Researcher: What is the target, and where does the binder sit?

Modeller: It is 2-amino-4-hydroxy-6-hydroxymethyldihydropteridine pyrophosphokinase, an enzyme of folate synthesis. A helical minibinder of 82 residues lies across a site made largely of loops and strands, mixing acidic, basic and aromatic side chains. Every structure and outcome here is computed, and none is measured.

Researcher: The target sequence is MIQRVYVALGSNLAEPREQIQAALDAFERLPETRLVAVSPLYISDPLGPADQPRFVNGVAALDTNLAPLDLLDALQAIELEQGRVRDLRWGPRTLDLDILLFGEQLLDLPRLKVPHYHMQARAFVLYPLADLAPDLRLPDGRHLPELLAACPFEGIERLPGA

The starting binder is MSEAERQFRAAFAVLKDIYEGYRERRARGWEGTAEDFLRMRSRQEFGQASYTIGYYFRRNGPRADPRKARYFRRAMEELVYQ

Here is the predicted structure of the unmutated complex.
Amino acid sequence: MIQRVYVALGSNLAEPREQIQAALDAFERLPETRLVAVSPLYISDPLGPADQPRFVNGVAALDTNLAPLDLLDALQAIELEQGRVRDLRWGPRTLDLDILLFGEQLLDLPRLKVPHYHMQARAFVLYPLADLAPDLRLPDGRHLPELLAACPFEGIERLPGA
Amino acid sequence: MSEAERQFRAAFAVLKDIYEGYRERRARGWEGTAEDFLRMRSRQEFGQASYTIGYYFRRNGPRADPRKARYFRRAMEELVYQ
């Protein structure tokens, strides 16, 4: 059965917009999956010292016939492929791909929680998600406009273009 | 309070929220790994917070806040080094 999925993308390696675009290109090649829409991208100030690279974030809408853990495996394979040029270090992230929502499913598995754990606290998730689905009702009963009202748009800005 | 201390306190609050969430899930019998939890919670936030806290203690030493230094070490041991 085809289901609507929302996937968060994030990168703070030196060319994060290029990493995100490469991931979107890879989504076009996923089996049984169609890339439906991509949000505007956002950039946020680091939580600490200014030499920390800034994250660029966005959300993609997919329609997929893959099972949730099969999609997760495919997304992790994309992360690994793009990470082959990354030094082993803690901090800068070449690419993070996270399943936010998977149709109307509520999942609480060892490897996957849907809706994504604590997504309501992250402006860099909620705001791009709202660009794609402004009136979204989550399968757990939460309503996206109410989540946005409780999550200030601070320390983050929308990038032009796209 | 200095900007560095403000950033440290904000980063520590984020780390504490993440680590307490991990401990709470473990206490309820969740069978995932620390990496699984960080993926489902936020690798971005954990990375930024732990970097900032680490930077603070490298510059100021653990005696600048011994209680938080011990907490940070424990959190890193359980989330990263175990």
């Amino acid at each position: 059965m085809i289901q609507r999925v929302y996937v968060a993308l994030g990168s703070n390696l030196a060319e994060p917009r290029e990493q995100i675009q490469a991931a979107l290109d890879a989504f076009e090649r996923l089996p049984e999956t169609r890339l439906v829409a991509v949000s505007p991208l956002y950039i946020s100030d680091p939580l600490g010292p200014a030499d920390q690279p800034r994250f660029v974030n966005g959300v993609a809408a997919l329609d997929t016939n893959l099972a949730p853990l099969d999609l997760l495996d495919a997304l992790q394979a994309i992360e690994l492929e793009q990470g082959r040029v990354r030094d082993l270090r803690w901090g800068p992230r070449t690419l993070d791909l996270d399943i936010l929502l998977f149709g109307e499913q509520l999942l609480d598995l060892p490897r996957l929680k849907v809706p994504h754990y604590h997504m309501q606290a992250r402006a860099f998730v909620l705001y791009p998600l709202a660009d794609l689905a402004p009136d979204l009702r989550l399968p757990d009963g939460r309503h996206l406009p109410e989540l946005l009202a409780a999550c200030p748009f601070e320390g983050i800005e929308r990038l032009p273009g796209a | 309070m200095s900007e560095a201390e403000r950033q440290f306190r904000a980063a520590f609050a984020v780390l504490k929220d993440i680590y307490e969430g991990y401990r709470e899930r473990r206490a309820r019998g969740w069978e995932g790994t620390a990496e699984d939890f960080l993926r489902m919670r936020s690798r971005q936030e954990f990375g930024q917070a732990s970097y900032t806290i680490g930077y603070y203690f490298r510059r100021n030493g653990p005696r600048a806040d011994p209680r938080k230094a011990r907490y940070f070490r424990r959190a890193m041991e359980e989330l990263v080094y175990q």

Each design is compared with the baseline, the best so far. What about Q to H at position 48 and A to Q at 49, in binder helix 3?

Modeller: The model makes binding far less likely. Q48 rests against target Q52 and F55, while A49 has no steady partner. The variant has no reliable pose, leaving the cause open.

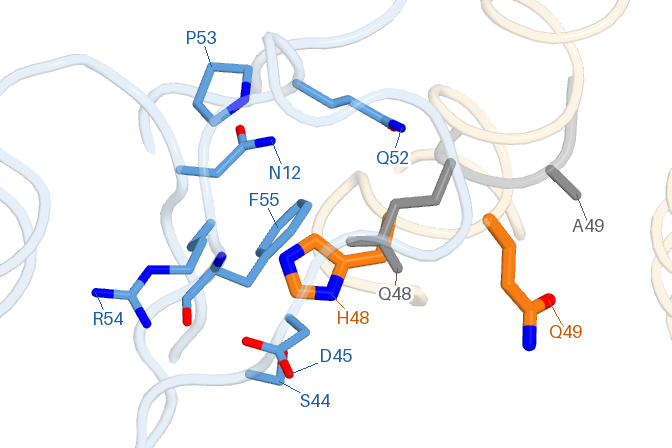
Q48H and A49Q laid onto the earlier pose near target Q52 and F55, with old side chains gray, new ones orange and target residues blue. Dashes in these pictures mark polar contacts in a single prediction; a bond that most other predictions lack is treated as absent in the text.

Researcher: And D to H at 17, in helix 1, with T to F at 52, in helix 3?

Modeller: These are expected to reduce affinity. H17 gains a hydrogen bond to target Y117, but F52 trades target P49 for L47, and binder Q7, D36 and F37 lose packing. The bulky ring may shift the binder.

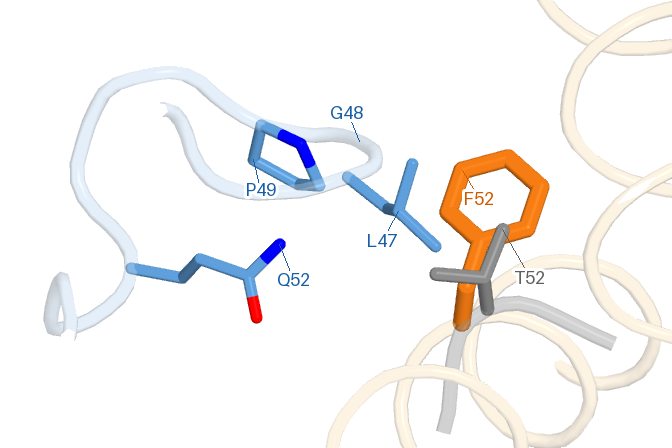
T52F beside target L47, G48 and P49.

Researcher: M to E at 40, in helix 2, with F to M at 46, in helix 3?

Modeller: Predicted affinity falls sharply, and no dependable pose emerges. Originally M40 lies against target K113, its backbone bonding to H116 and Y117, while F46 meets target W90. Burying a charge or losing the ring could be responsible.

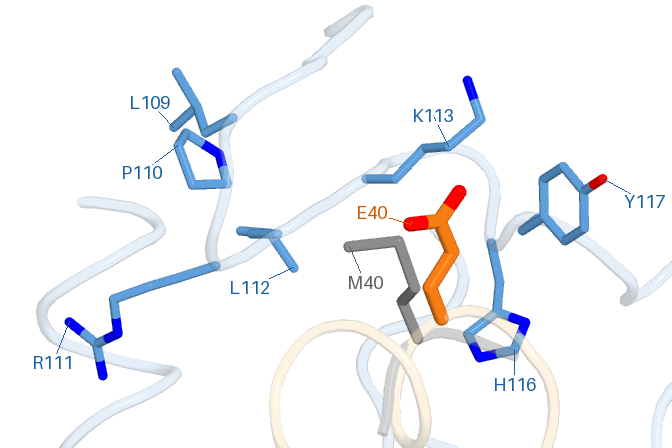
M40E near target K113, H116 and Y117.

Researcher: What of M to L at 40, with Y to F at 55 in helix 3?

Modeller: This design is less likely to bind, by the model. F55 keeps the contact with target P49. L40 adds target L112 but loses the backbone bond to Y117, and binder R41 lets go of target H118. Branched leucine may fit less comfortably than flexible methionine.

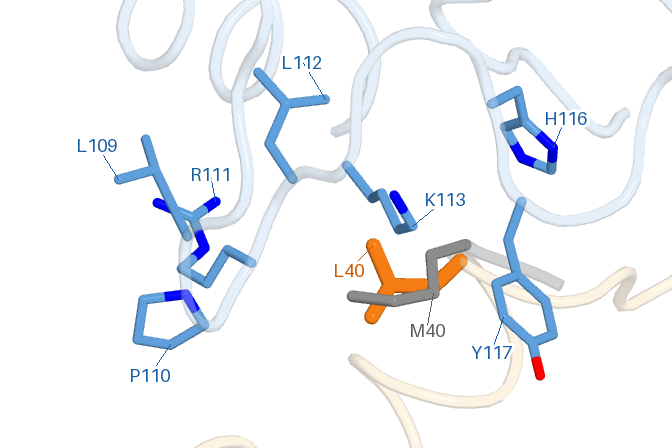
M40L among target L112, K113, H116 and Y117.

Researcher: R to K at 41, in the loop after helix 2?

Modeller: Expect reduced affinity. Arginine touches target Y117 and H118, hydrogen bonding to the latter. Lysine bonds to Y117 instead and leaves H118, perhaps for want of reach, and packing loosens elsewhere.

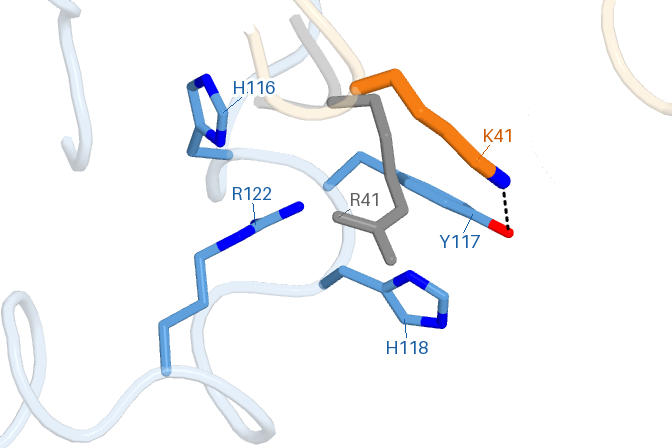
R41K beside target Y117, H118 and R122.

Researcher: A to Y at 11, in helix 1, with Q to H at 48?

Modeller: Binding becomes much less likely in the model, which cannot place the binder confidently. A11 only grazes target L47, so tyrosine may lack room. Both designs containing H48 fare badly, though neither isolates it.

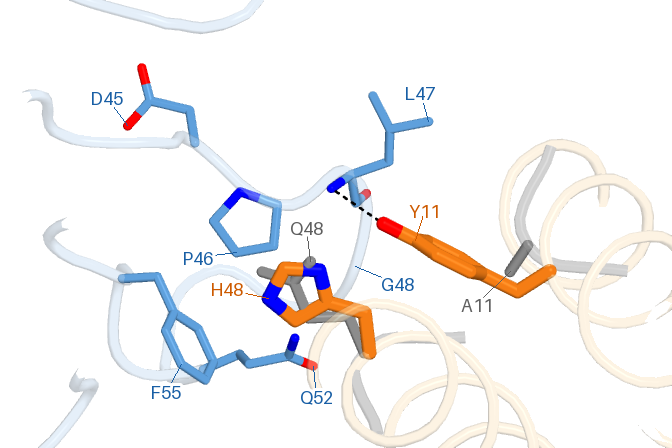
Q48H and A11Y near target L47, Q52 and F55.

Researcher: R to K at 25, in helix 1, with A to H at 49?

Modeller: The pair is expected to reduce affinity. R25 forms a salt bridge with target D108, whereas the shorter lysine finds no lasting partner. H49 merely brushes target L47, and binder M40 loses both backbone bonds.

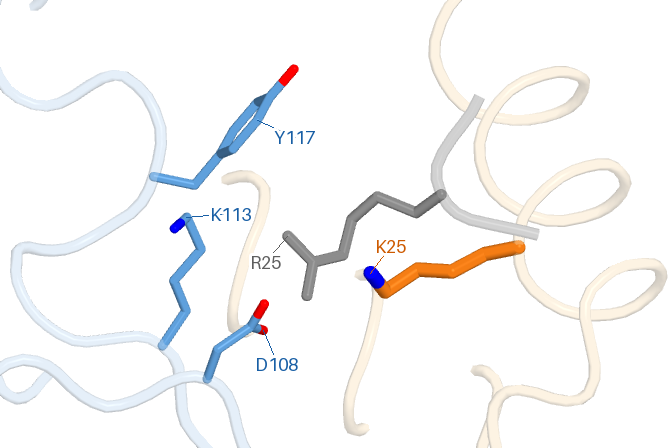
R25K with target D108, K113 and Y117.

Researcher: S to P at 42, in the loop, with Q to M at 44, in helix 3?

Modeller: A large loss of affinity is predicted, with no trustworthy pose. S42 touches target R122, and Q44 sits against target F55 and F124 while bonding to N57. Methionine cannot replace that bond, and proline may distort the loop.

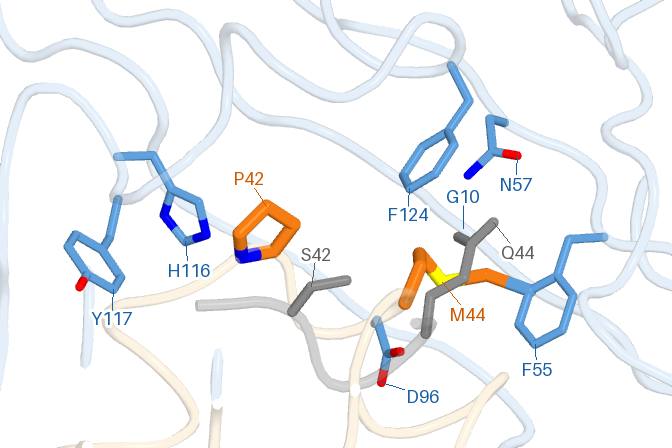
Q44M and S42P near target F55, N57 and F124.

Researcher: A to E at 49, with T to L at 52?

Modeller: By the model, this is far less likely to bind, and its placement is uncertain. T52 nestles against target G48 and P49. Both larger replacements there accompany losses, suggesting limited space, although each comes with another substitution. The starting design remains the baseline.

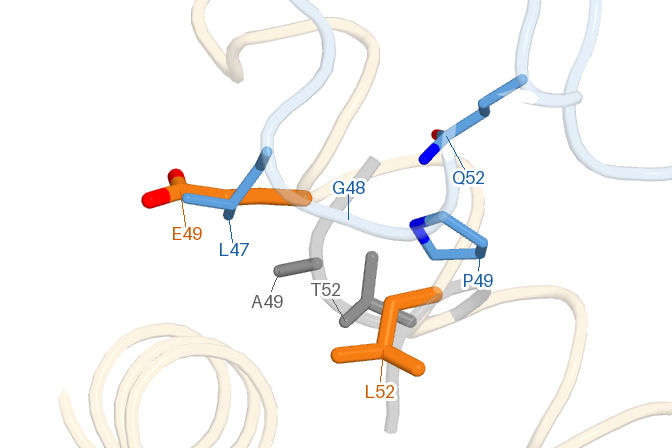
T52L and A49E laid onto the earlier pose near target L47, G48 and P49.

Researcher: W to D at 30, in the loop after helix 1, with R to V at 41?

Modeller: Together they are expected to enhance affinity greatly, and become the baseline. D30 still touches target P110. V41 keeps Y117 while removing a positive charge beside target R122, and binder R28 gains a salt bridge with target D108. Relieved repulsion may help, but neither substitution is tested alone.

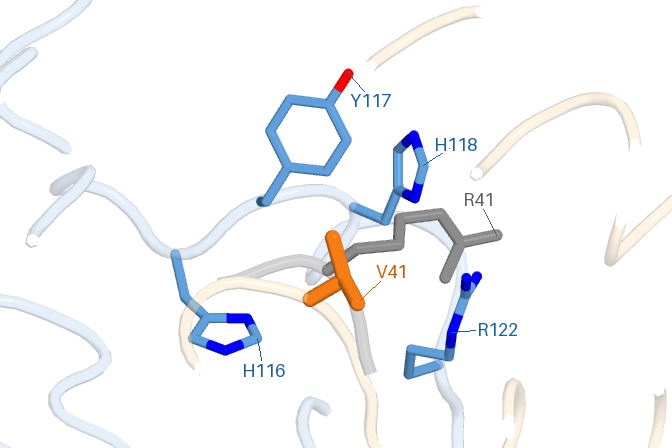
R41V beside target Y117, H118 and R122.

Researcher: Q to W at 7, in helix 1?

Modeller: The model finds this more likely to bind, so it carries forward. Glutamine bonds to the backbone of target G48. Tryptophan gives that up but covers both G48 and P49, plausibly because a broad ring suits their exposed surface. Binder I18, V41 and S42 also gain contacts with target H118.

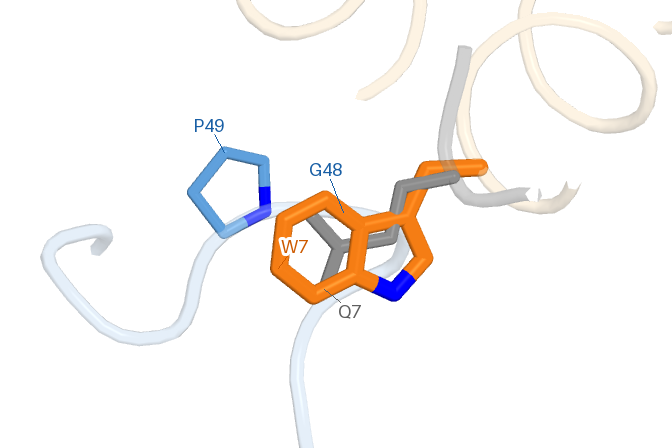
Q7W against target G48 and P49.

Researcher: G to L at 21, in helix 1, with N to R at 60, in helix 3?

Modeller: Predicted affinity rises, and both join the baseline. Glycine scarcely reaches target Y117, whereas leucine lies against its ring. Binder R25 also engages Y117, and binder D17 pairs with target R122. Position 60 has no steady contact either way, so filling the gap at 21 is the likelier explanation, though unproven.

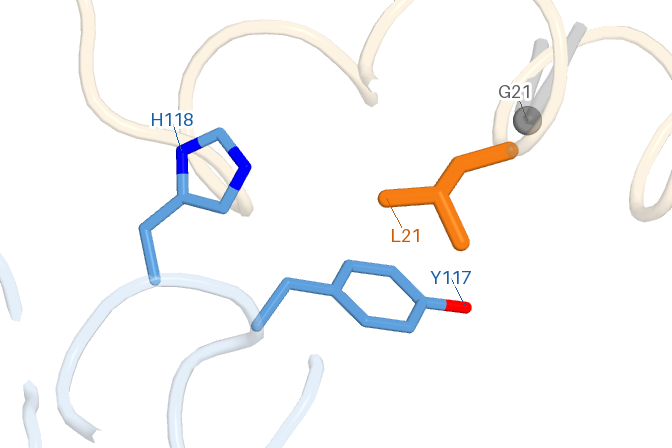
G21L beside target Y117 and H118.

Researcher: E to L at 45, in helix 3?

Modeller: That is expected to reduce affinity greatly, and it leaves no convincing pose. E45 lies against target F124 and forms a salt bridge with R122. Leucine cannot pair with that charge, which probably explains the loss.

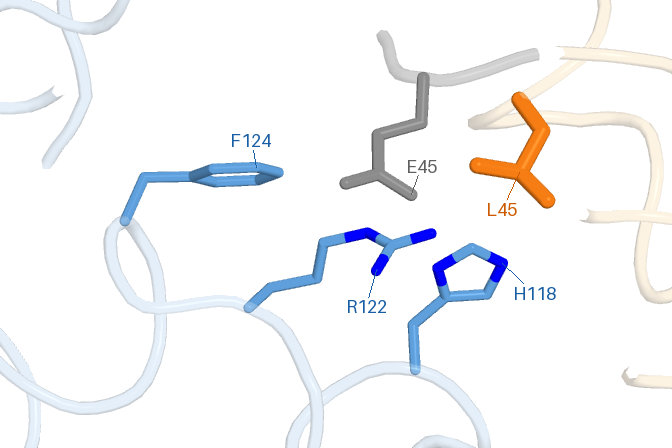
E45L near target R122 and F124.

Researcher: L to M at 21, with F to L at 37 in helix 2?

Modeller: Modelled binding is far less likely. M21 keeps target Y117 and adds K113, while L37 loses phenylalanine's faint touch on Y117. Binder D17's salt bridge and R25's bond to Y117 disappear, so small packing changes may unsettle their neighbours.

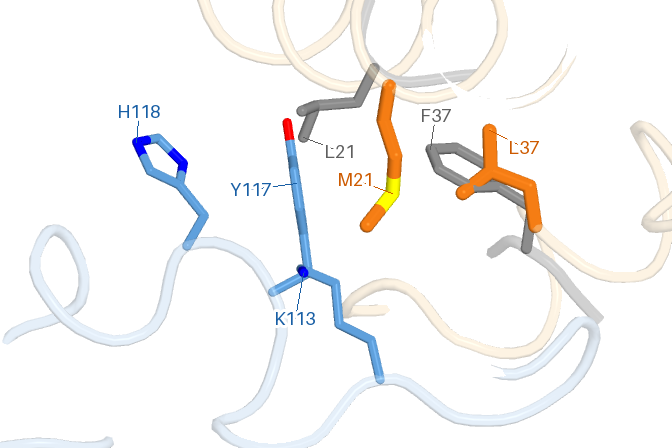
L21M and F37L near target K113, Y117 and H118.

Researcher: W back to Q at 7, with D to Y at 30?

Modeller: A steep drop in affinity is expected. Y30 turns a glancing contact with target P110 into packing and a hydrogen bond. However, Q7 gives up target P49, and binder D17 loses target H118 and R122. This agrees with tryptophan's earlier benefit, though Y30 may contribute.

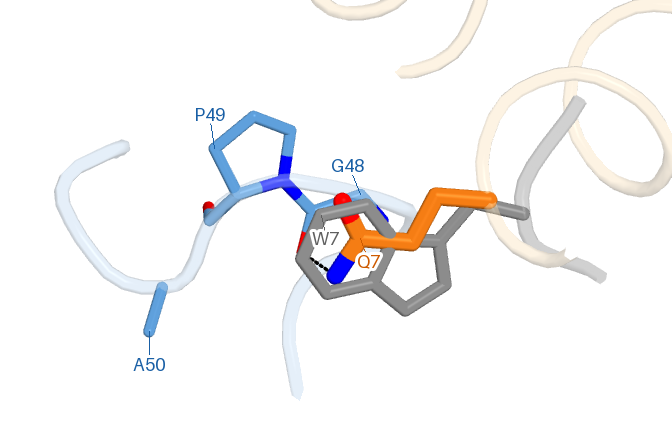
W7Q beside target G48 and P49.

Researcher: D to Y at 36, in helix 2, with R to K at 43, in helix 3?

Modeller: The design is much less likely to bind, by the model, and has no settled pose. D36 touches target R111, and R43 forms salt bridges with target E79, D96 and D98. Lysine may be unable to span all three, but Y36 could also be responsible.

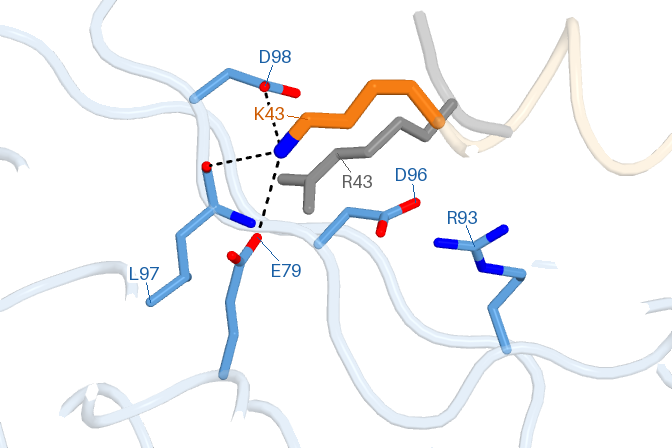
R43K among target E79, D96 and D98.

Researcher: R to K at both 25 and 28, in helix 1?

Modeller: These are expected to reduce affinity substantially. Both lysines retain salt bridges with target D108, but position 25 loses target Y117, and binder D17 loses target R122. Charge alone seems insufficient, and arginine's broad, flat tip may matter.

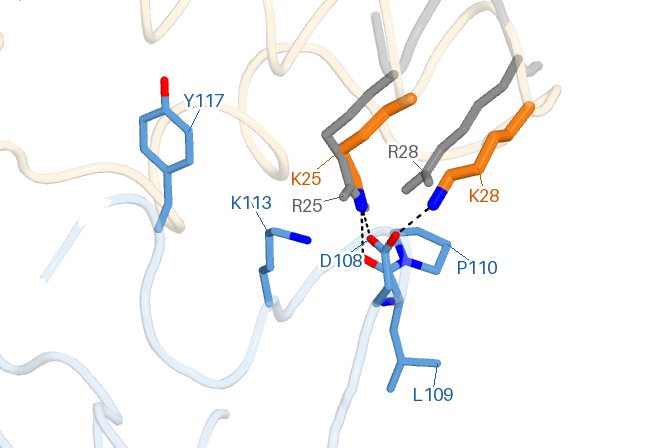
R25K and R28K near target D108, L109 and Y117.

Researcher: Which design is best overall?

Modeller: The one combining W30D, R41V, Q7W, G21L and N60R. It is predicted to be far more likely to bind than the start, with a confident interface.

Its sequence is MSEAERWFRAAFAVLKDIYELYRERRARGDEGTAEDFLRMVSRQEFGQASYTIGYYFRRRGPRADPRKARYFRRAMEELVYQ

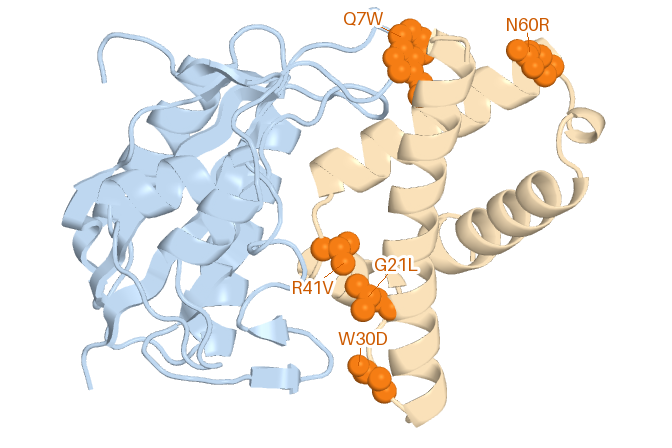
The final complex, target pale blue and binder pale orange, with side chains that differ from the start as orange spheres.

Researcher: So what does this target want from a binder?

Modeller: The predictions favor matched charges: binder R43 at target E79, D96 and D98, binder R25 and R28 at target D108, and binder E45 and D17 at target R122. They favor nonpolar packing around target Y117 and H118, from binder I18, L21, M40 and V41. Along target P46 to P49, they favor binder W7, Q48 and a small T52, with binder Q44 bonding to target N57 nearby.

They disfavor removing the acid at 45, lysine in place of interface arginines, a charge at 40, and larger side chains at 49 or 52. The evidence is cleanest for W7 and E45, since most other substitutions come in pairs.